The target is the acyl carrier protein of Hymenobacter terrenus, a small protein of the kind that ferries growing fatty acid chains between enzymes. Its site is a helical face with adjoining loops, where aliphatic side chains lie among acidic ones. The binder is a nanobody, numbered sequentially along its chain. Every structure and binding outcome described here is computed rather than measured.

Target sequence: MTSATAFAPRSLQQQVLRIIGQRKSLRVRSLRLNLRLTQLYFDLLDVVDIILELESCFHITIPDDVPFVTLGDFVNYVATHTTPPAKR

Starting nanobody: QVQLQESGGGLVQPGGSLRLSCAASGSLSSFLVMGWYRQTPGNQRELVATISGYGRATYADSLKGRFTISRENAENTVYLQMNSLKPEDTAIYYCKYLEAIDPWSYKSYWGQGTQVTVSS

The two are predicted to dock like this:
Amino acid sequence: MTSATAFAPRSLQQQVLRIIGQRKSLRVRSLRLNLRLTQLYFDLLDVVDIILELESCFHITIPDDVPFVTLGDFVNYVATHTTPPAKR
Amino acid sequence: QVQLQESGGGLVQPGGSLRLSCAASGSLSSFLVMGWYRQTPGNQRELVATISGYGRATYADSLKGRFTISRENAENTVYLQMNSLKPEDTAIYYCKYLEAIDPWSYKSYWGQGTQVTVSS
Repeated sequence: MTSATAFAPRSLQQQVLRIIGQRKSLRVRSLRLNLRLTQLYFDLLDVVDIILELESCFHITIPDDVPFVTLGDFVNYVATHTTPPAKR
Repeated sequence: QVQLQESGGGLVQPGGSLRLSCAASGSLSSFLVMGWYRQTPGNQRELVATISGYGRATYADSLKGRFTISRENAENTVYLQMNSLKPEDTAIYYCKYLEAIDPWSYKSYWGQGTQVTVSS
């Protein structure tokens, strides 16, 4: 079991945060990984929209049983479930 | 429980068109999103298109406007119109339905899949 931060390049983190911030017109630099979704006033449709956009961008399928609580949870999930094409 | 019935798949020549449909039935309480995914052997399912309860449609960038998702409100049925089909569109296409369980969780349901084959 490896930490997701060991597999989260800065560009991947920035891309995930950009997708998240767009729901509320927030700048990436104002987003911290430890922020909770409730602190940003996200509702369920916002969360589903983020999940669907991540699936599209990163070519993954995200199950409905993953507990996304903080912004870092999204970054970590994508980092650990995305297969980089150059390394495969 | 939600049941999804997919139809419209089949064999088509390159450049042709198909229209997939997915009808949702059962205990349909809190509709959030319906969508289409596709899967080729050895790969994860990939998102094709979604449509929300408010009618907002989204599409994977790789489709370049060849596919259109639409919704028939009264029957909770979504359609995927696929035009200018190419051999790389060959895949099993799955319908997905998302419903809200409570303010912080959702449940997803998948259809059985319908095969689309594009070959001469």

Each mutant carries one or more swaps in the binder and is compared with the template, the best design up to that point.

The first mutant, Thr50Ile + Tyr54Ile + Ser108Asn, is predicted to be, in a word, worse. In the template, Thr50 and Tyr54 of CDR2 rest on target Leu52 and Leu45, while Ser108 of CDR3 hydrogen-bonds to target Asp64. The mutant has no reliable modelled pose, and the loss cannot be assigned to any one swap.

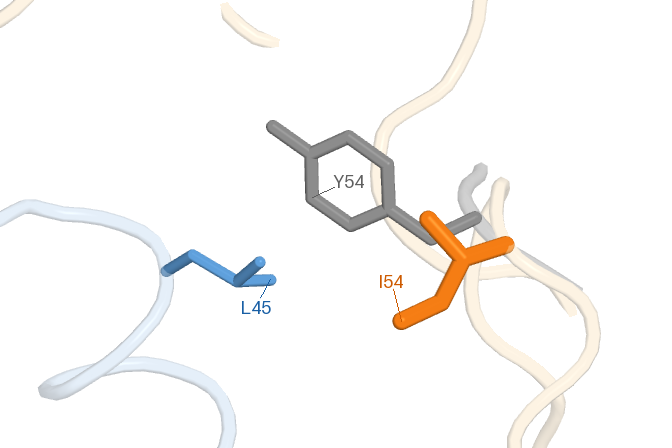
Tyr54Ile near target Leu45, laid onto the template's pose, with the old side chain gray, the new one orange and target residues blue. Only one of the repeated predictions is pictured each time, with dashes for its possible hydrogen bonds; the description keeps to bonds found in a majority of the models.

Next to the template, Tyr106Ser is predicted to bind less well. This CDR3 tyrosine lies across target Leu44, Val48, Ile51 and Asp64. Serine keeps a hydroxyl but is probably too short to cover that surface, and no dependable pose emerges.

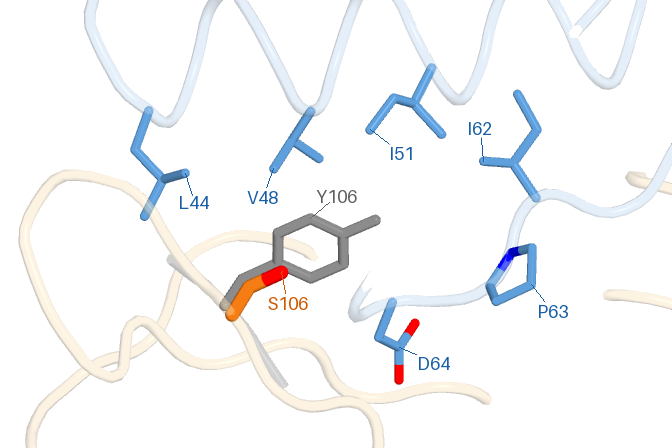
Tyr106Ser with target Leu44, Val48, Ile51 and Asp64.

Ser105Gly + Tyr106Leu signals a possible loss of predicted affinity. Ser105 only grazes target Leu44, whereas Tyr106 makes broad contact. Leucine is hydrophobic but has neither the tyrosine's reach nor its polar tip. The placement becomes uncertain, and either swap could be responsible.

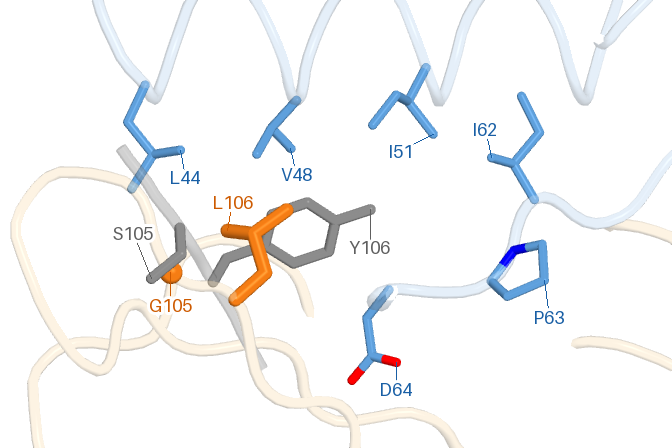
Ser105Gly + Tyr106Leu with target Leu44, Val48, Ile51 and Asp64.

Asp102Glu + Lys107Gln leaves the binder's predicted hold looser. These CDR3 residues merely brush target Leu44 and Asp64, respectively. Losing a positive charge near an acidic surface may matter, but such faint contacts do not explain why the mutant lacks a clear pose.

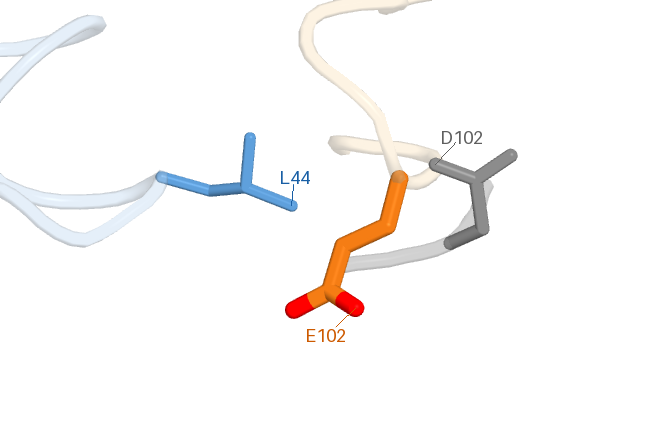
Asp102Glu beside target Leu44.

With Ser105Gly alone, the predicted grip loosens. The serine has little to do with the target beyond its light touch on Leu44, yet the mutant cannot be placed with confidence. Glycine may make CDR3 too flexible. The earlier loss with Ser105Gly + Tyr106Leu therefore need not come from the leucine.

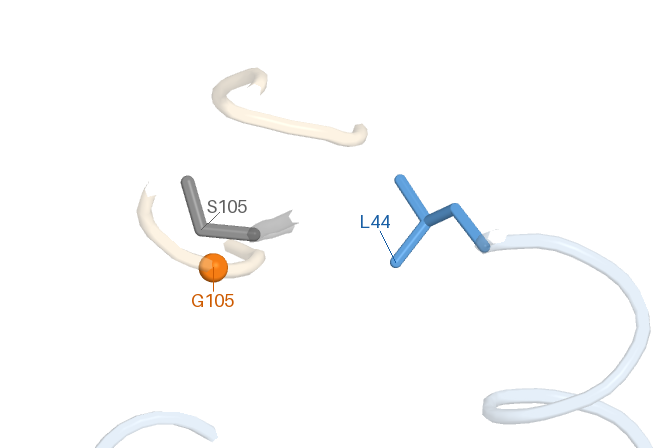
Ser105Gly near target Leu44, laid onto the template's pose.

Following Tyr54Asp, the binder is expected to bind more tightly. The CDR2 tyrosine leans on target Leu45, whereas the aspartate makes no lasting contact. The contacts do not explain the gain, though they show that the ring is dispensable. This mutant becomes the template.

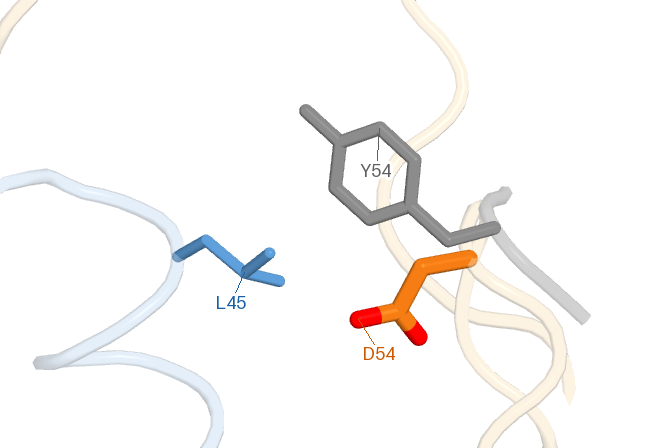
Tyr54Asp beside target Leu45.

The computed verdict on Gly53Val + Arg56Tyr + Pro103Glu is much worse. Arg56 in CDR2 forms a salt bridge with target Asp49, although it also sits near the like charge of target Arg23. Gly53 has no regular partner, and Pro103 in CDR3 skims target Leu44. No reliable pose remains. Replacing glycine or proline can alter a loop's shape, but the three effects cannot be separated.

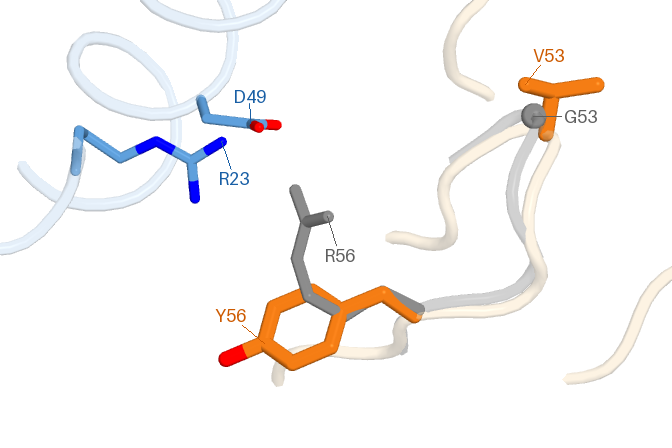
Gly53Val + Arg56Tyr near target Arg23 and Asp49, laid onto the template's pose.

Compared with the template, Leu32Gly + Leu98Phe + Tyr106Phe is predicted to bind far less well. Leu32 of CDR1 covers target Leu44, and Leu98 of CDR3 covers target Val48. The swaps strip away one side chain, enlarge another and remove the hydroxyl of Tyr106. Any of these might disturb the fit, and the resulting pose is unreliable.

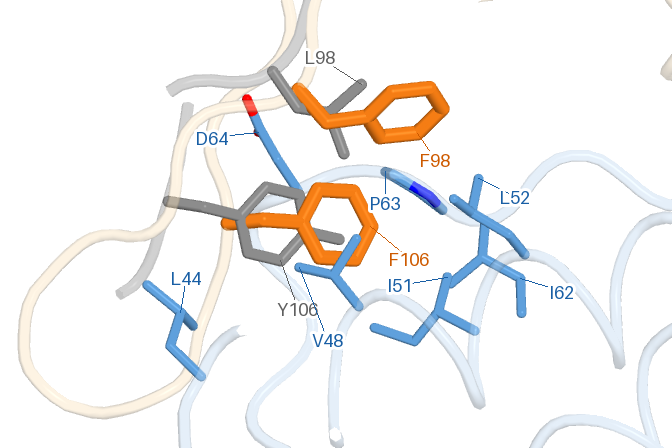
Leu98Phe + Tyr106Phe near target Leu44, Val48, Ile51 and Leu52, laid onto the template's pose.

Ser108Ala registers as probably neutral for predicted affinity. Serine hydrogen-bonds to target Asp64 through both backbone and side chain. Alanine keeps the backbone bond and nestles against the aspartate, suggesting that the hydroxyl adds little. The template retains serine.

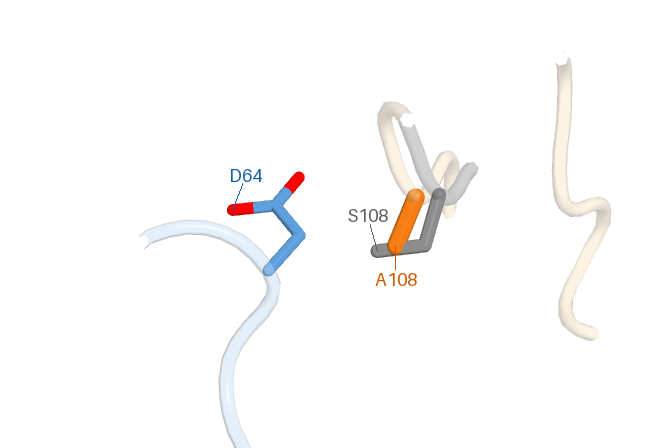
Ser108Ala beside target Asp64.

Pro103Trp leaves the modelled hold much looser. The proline makes only glancing contact with target Leu44, and the mutant finds no settled pose. The bulky indole may crowd the target or distort the CDR3 loop.

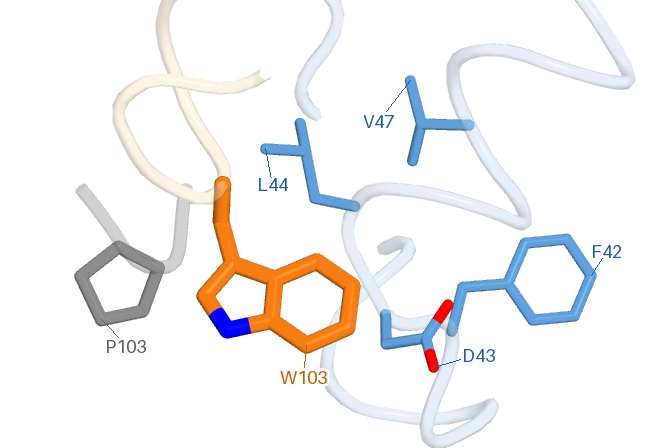
Pro103Trp near target Phe42, Asp43, Leu44 and Val47, laid onto the template's pose.

With Pro103Glu + Tyr106Arg, the predicted grip tightens. Glu103 grazes target Leu44 just as proline does, so the ring is not essential there. Arg106 gives up the tyrosine's packing on target Leu44 and Val48, keeps Ile51 and Asp64, and adds hydrogen bonds to the backbone of target Pro63 and Val66. Arginine suits such a border, with a hydrocarbon stem for packing and a tip that donates to carbonyls. It is the likelier source of the gain, though it is not tested alone. Both swaps enter the template.

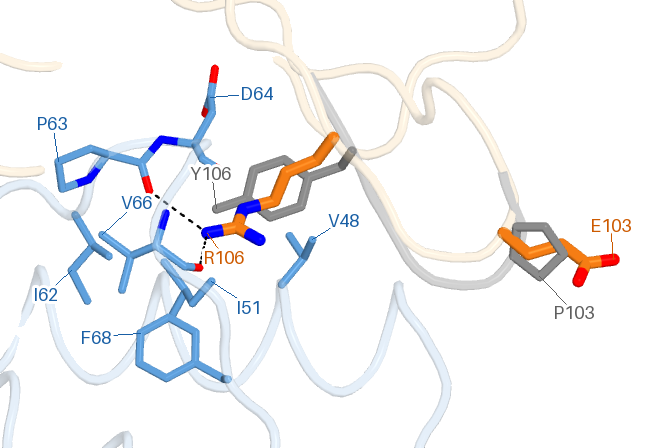
Pro103Glu + Tyr106Arg with target Ile51, Pro63, Asp64 and Val66.

After Val33Ala + Arg106Thr, the binder is expected to bind less tightly. Position 33 in CDR1 touches target Val48 and Leu52 only lightly with either residue. Thr106 meets target Leu44 but loses the arginine's packing and backbone bonds, plausibly the main cost. Elsewhere, binder Arg56 loses its salt bridge to target Asp49. New contacts from binder Tyr37, Ser52 and Asp54, the last a salt bridge to target Arg23, do not compensate.

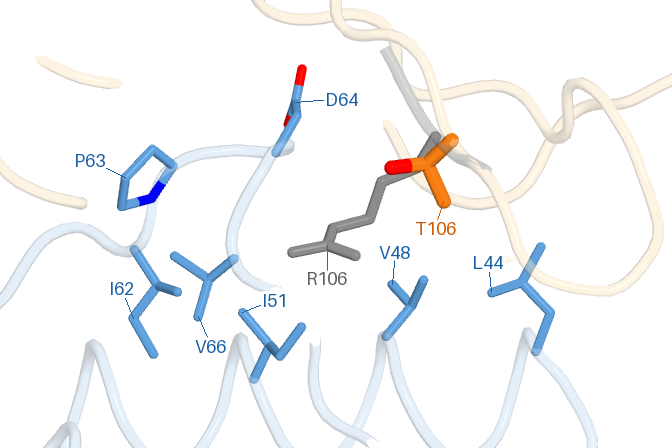
Arg106Thr with target Leu44, Ile51, Pro63, Asp64 and Val66.

Ala100Tyr is, in short, predicted to be much worse. This CDR3 alanine sits just within reach of target Leu44, and the tyrosine mutant has no credible pose. A faint contact need not mean spare room, and the ring probably does not fit.

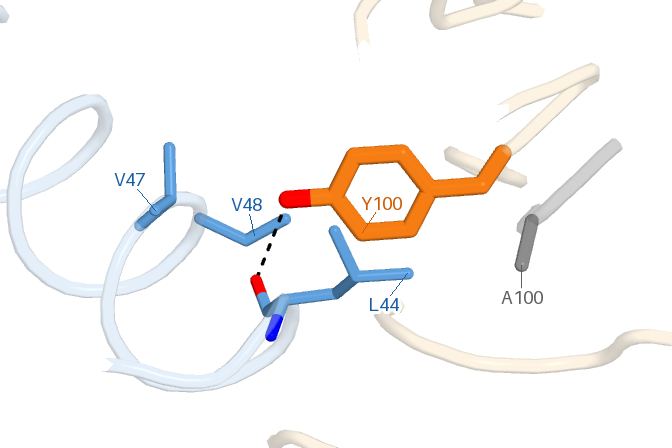
Ala100Tyr with target Leu44, Val47 and Val48.

Beside the template, Leu98Ile is predicted to bind far better. Leucine meets target Val48, while isoleucine meets both Val48 and Leu52. Nearby packing also grows: binder Leu32 reaches target Leu45, Val33 settles on target Val48, and Arg106 reaches target Leu44. In exchange, framework Tyr37 and Arg45 lose hydrogen bonds to target Glu55 and Thr61, and binder Thr50 leaves target Leu52. Moving the side chain's branch closer to the backbone seems to seat the binder better on the hydrophobic patch. The swap is carried forward.

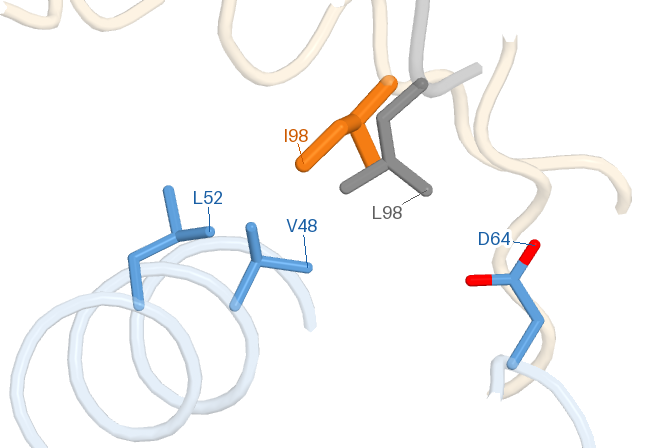
Leu98Ile with target Val48, Leu52 and Asp64.

Gly53Ser + Arg56Tyr + Thr58Ile, all in CDR2, signals a possible gain in predicted affinity. Ser53 now brushes target Leu45. Tyr56 removes the positive charge near target Arg23, lies against Asp49 and hydrogen-bonds to Glu53. Ile58 packs against target Leu52 and Glu53, where threonine has no steady partner. Binder Leu47 and Thr50 also close on target Leu52, and Tyr37 regains its bond to target Glu55, although Arg106 slips off target Leu44. Fuller burial of Leu52 and less repulsion plausibly both help. All three swaps join the template, with the credit undivided.

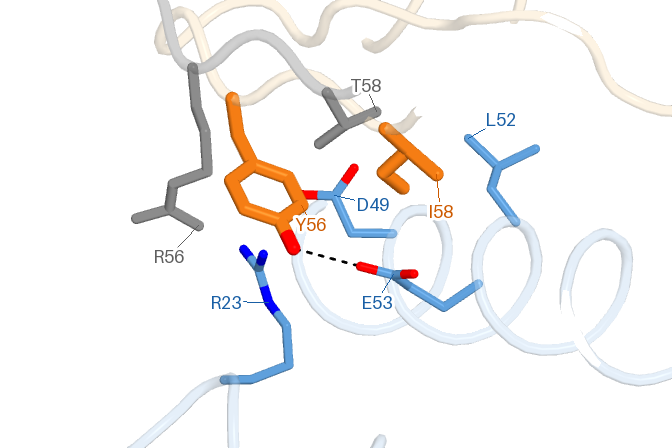
Arg56Tyr + Thr58Ile with target Arg23, Asp49, Leu52 and Glu53.

Val33Ile + Arg106Gly leaves the predicted hold far looser. Val33 now packs against target Val48 and Leu52. Arg106 spans target Val48, Ile51 and Asp64 and bonds to the backbone of Pro63, Asp64 and Val66. Glycine can replace none of this side-chain chemistry, and no trustworthy pose results, though the larger residue at 33 may contribute.

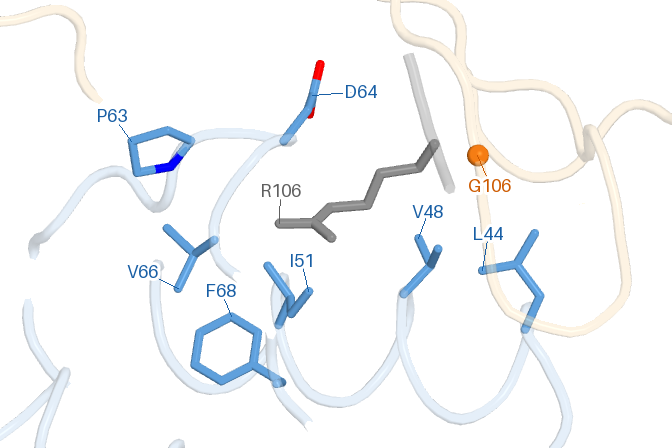
Arg106Gly with target Val48, Ile51, Pro63, Asp64 and Val66.

With Ser108Thr, the predicted grip neither tightens nor loosens appreciably. Threonine preserves both the backbone and side-chain bonds to target Asp64. Binder Ser52 gains a hydrogen bond to target Asp49, and binder Lys96 a salt bridge to target Glu55, without net benefit. Serine stays in the template.

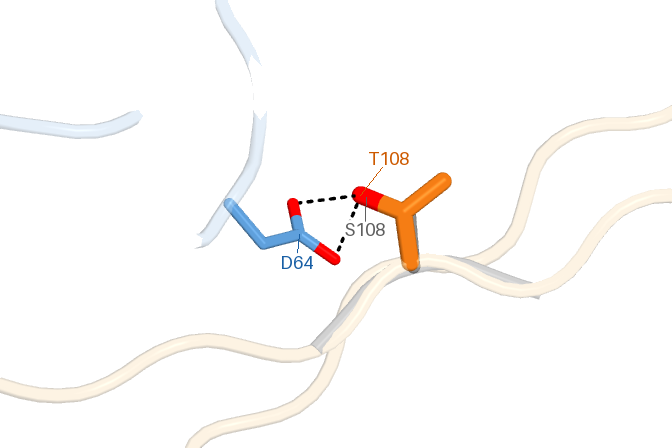
Ser108Thr beside target Asp64.

Following Ser108Arg, the binder is expected to bind much less tightly. A positive charge might seem a natural partner for target Asp64, but the mutant has no convincing pose. Since alanine and threonine are tolerated, the likely problem is size: a long side chain may prevent the backbone from approaching the aspartate.

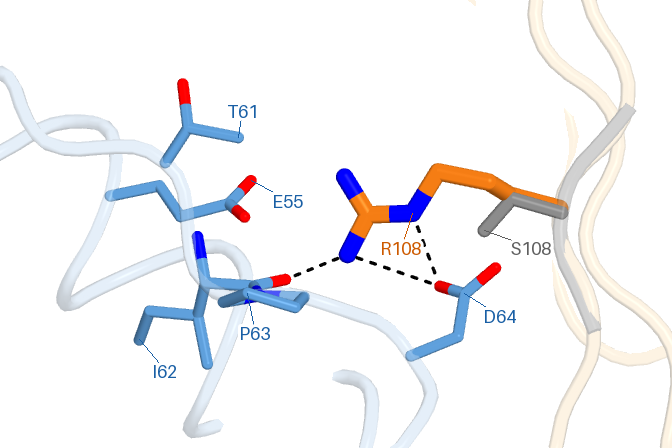
Ser108Arg with target Glu55, Thr61, Ile62, Pro63 and Asp64.

The computed verdict on Leu32Pro + Val33Ile is much worse. Leu32 covers target Leu44 and Leu45, while proline keeps neither contact. Ile33 retains target Val48 but trades Leu52 for Leu45, and binder Trp104 shifts off target Asp43 and gains Val69. Lost CDR1 packing is a plausible cause, although Val33Ile appears in both recent large losses involving this loop and may share the blame.

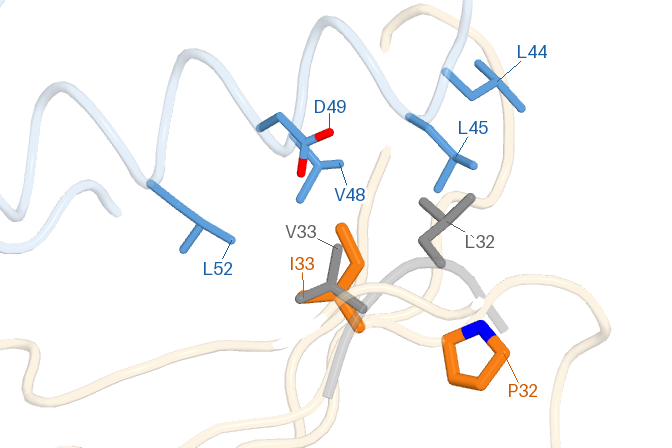
Leu32Pro + Val33Ile with target Leu44, Leu45, Val48 and Leu52.

The best design overall carries Gly53Ser + Tyr54Asp + Arg56Tyr + Thr58Ile + Leu98Ile + Pro103Glu + Tyr106Arg. It has a confidently modelled interface and is predicted to bind far better than the starting nanobody.

Final nanobody: QVQLQESGGGLVQPGGSLRLSCAASGSLSSFLVMGWYRQTPGNQRELVATISSDGYAIYADSLKGRFTISRENAENTVYLQMNSLKPEDTAIYYCKYIEAIDEWSRKSYWGQGTQVTVSS

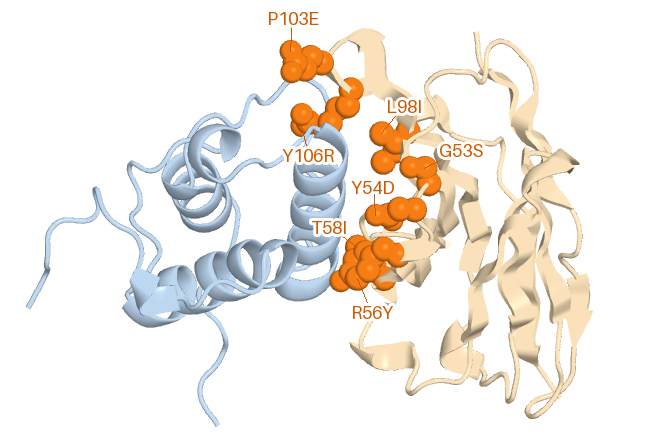
The final complex, with the target pale blue, the binder pale orange and side chains that differ from the start as orange spheres.

The predictions favor a binder that covers the target's Leu44, Leu45, Val48 and Leu52 with closely fitted aliphatic side chains. Binder Leu32, Val33, Ile58 and Ile98 do this, assisted by Leu47 and Thr50, and the effect of isoleucine at 98 shows how much shape can matter. Binder Trp104 extends the packing to target Thr38, Asp43 and Val47.

Around that patch, the predictions favor residues that both pack and hydrogen-bond. Position 106 does best with a long side chain, arginine, that crosses target Ile51 to the backbone of Pro63, Asp64 and Val66. Tyr56 serves similarly at target Asp49 and Glu53, while framework Tyr37 bonds to target Glu55. Position 108 needs a small residue whose backbone can reach target Asp64, and position 54 does better with aspartate than with tyrosine.

The changes to avoid are bulky rings at 100 and 103, arginine at 108, glycine at 105 and short side chains at 106. Replacing Leu32 with glycine or proline also looks unfavorable, though that evidence comes only from combined swaps.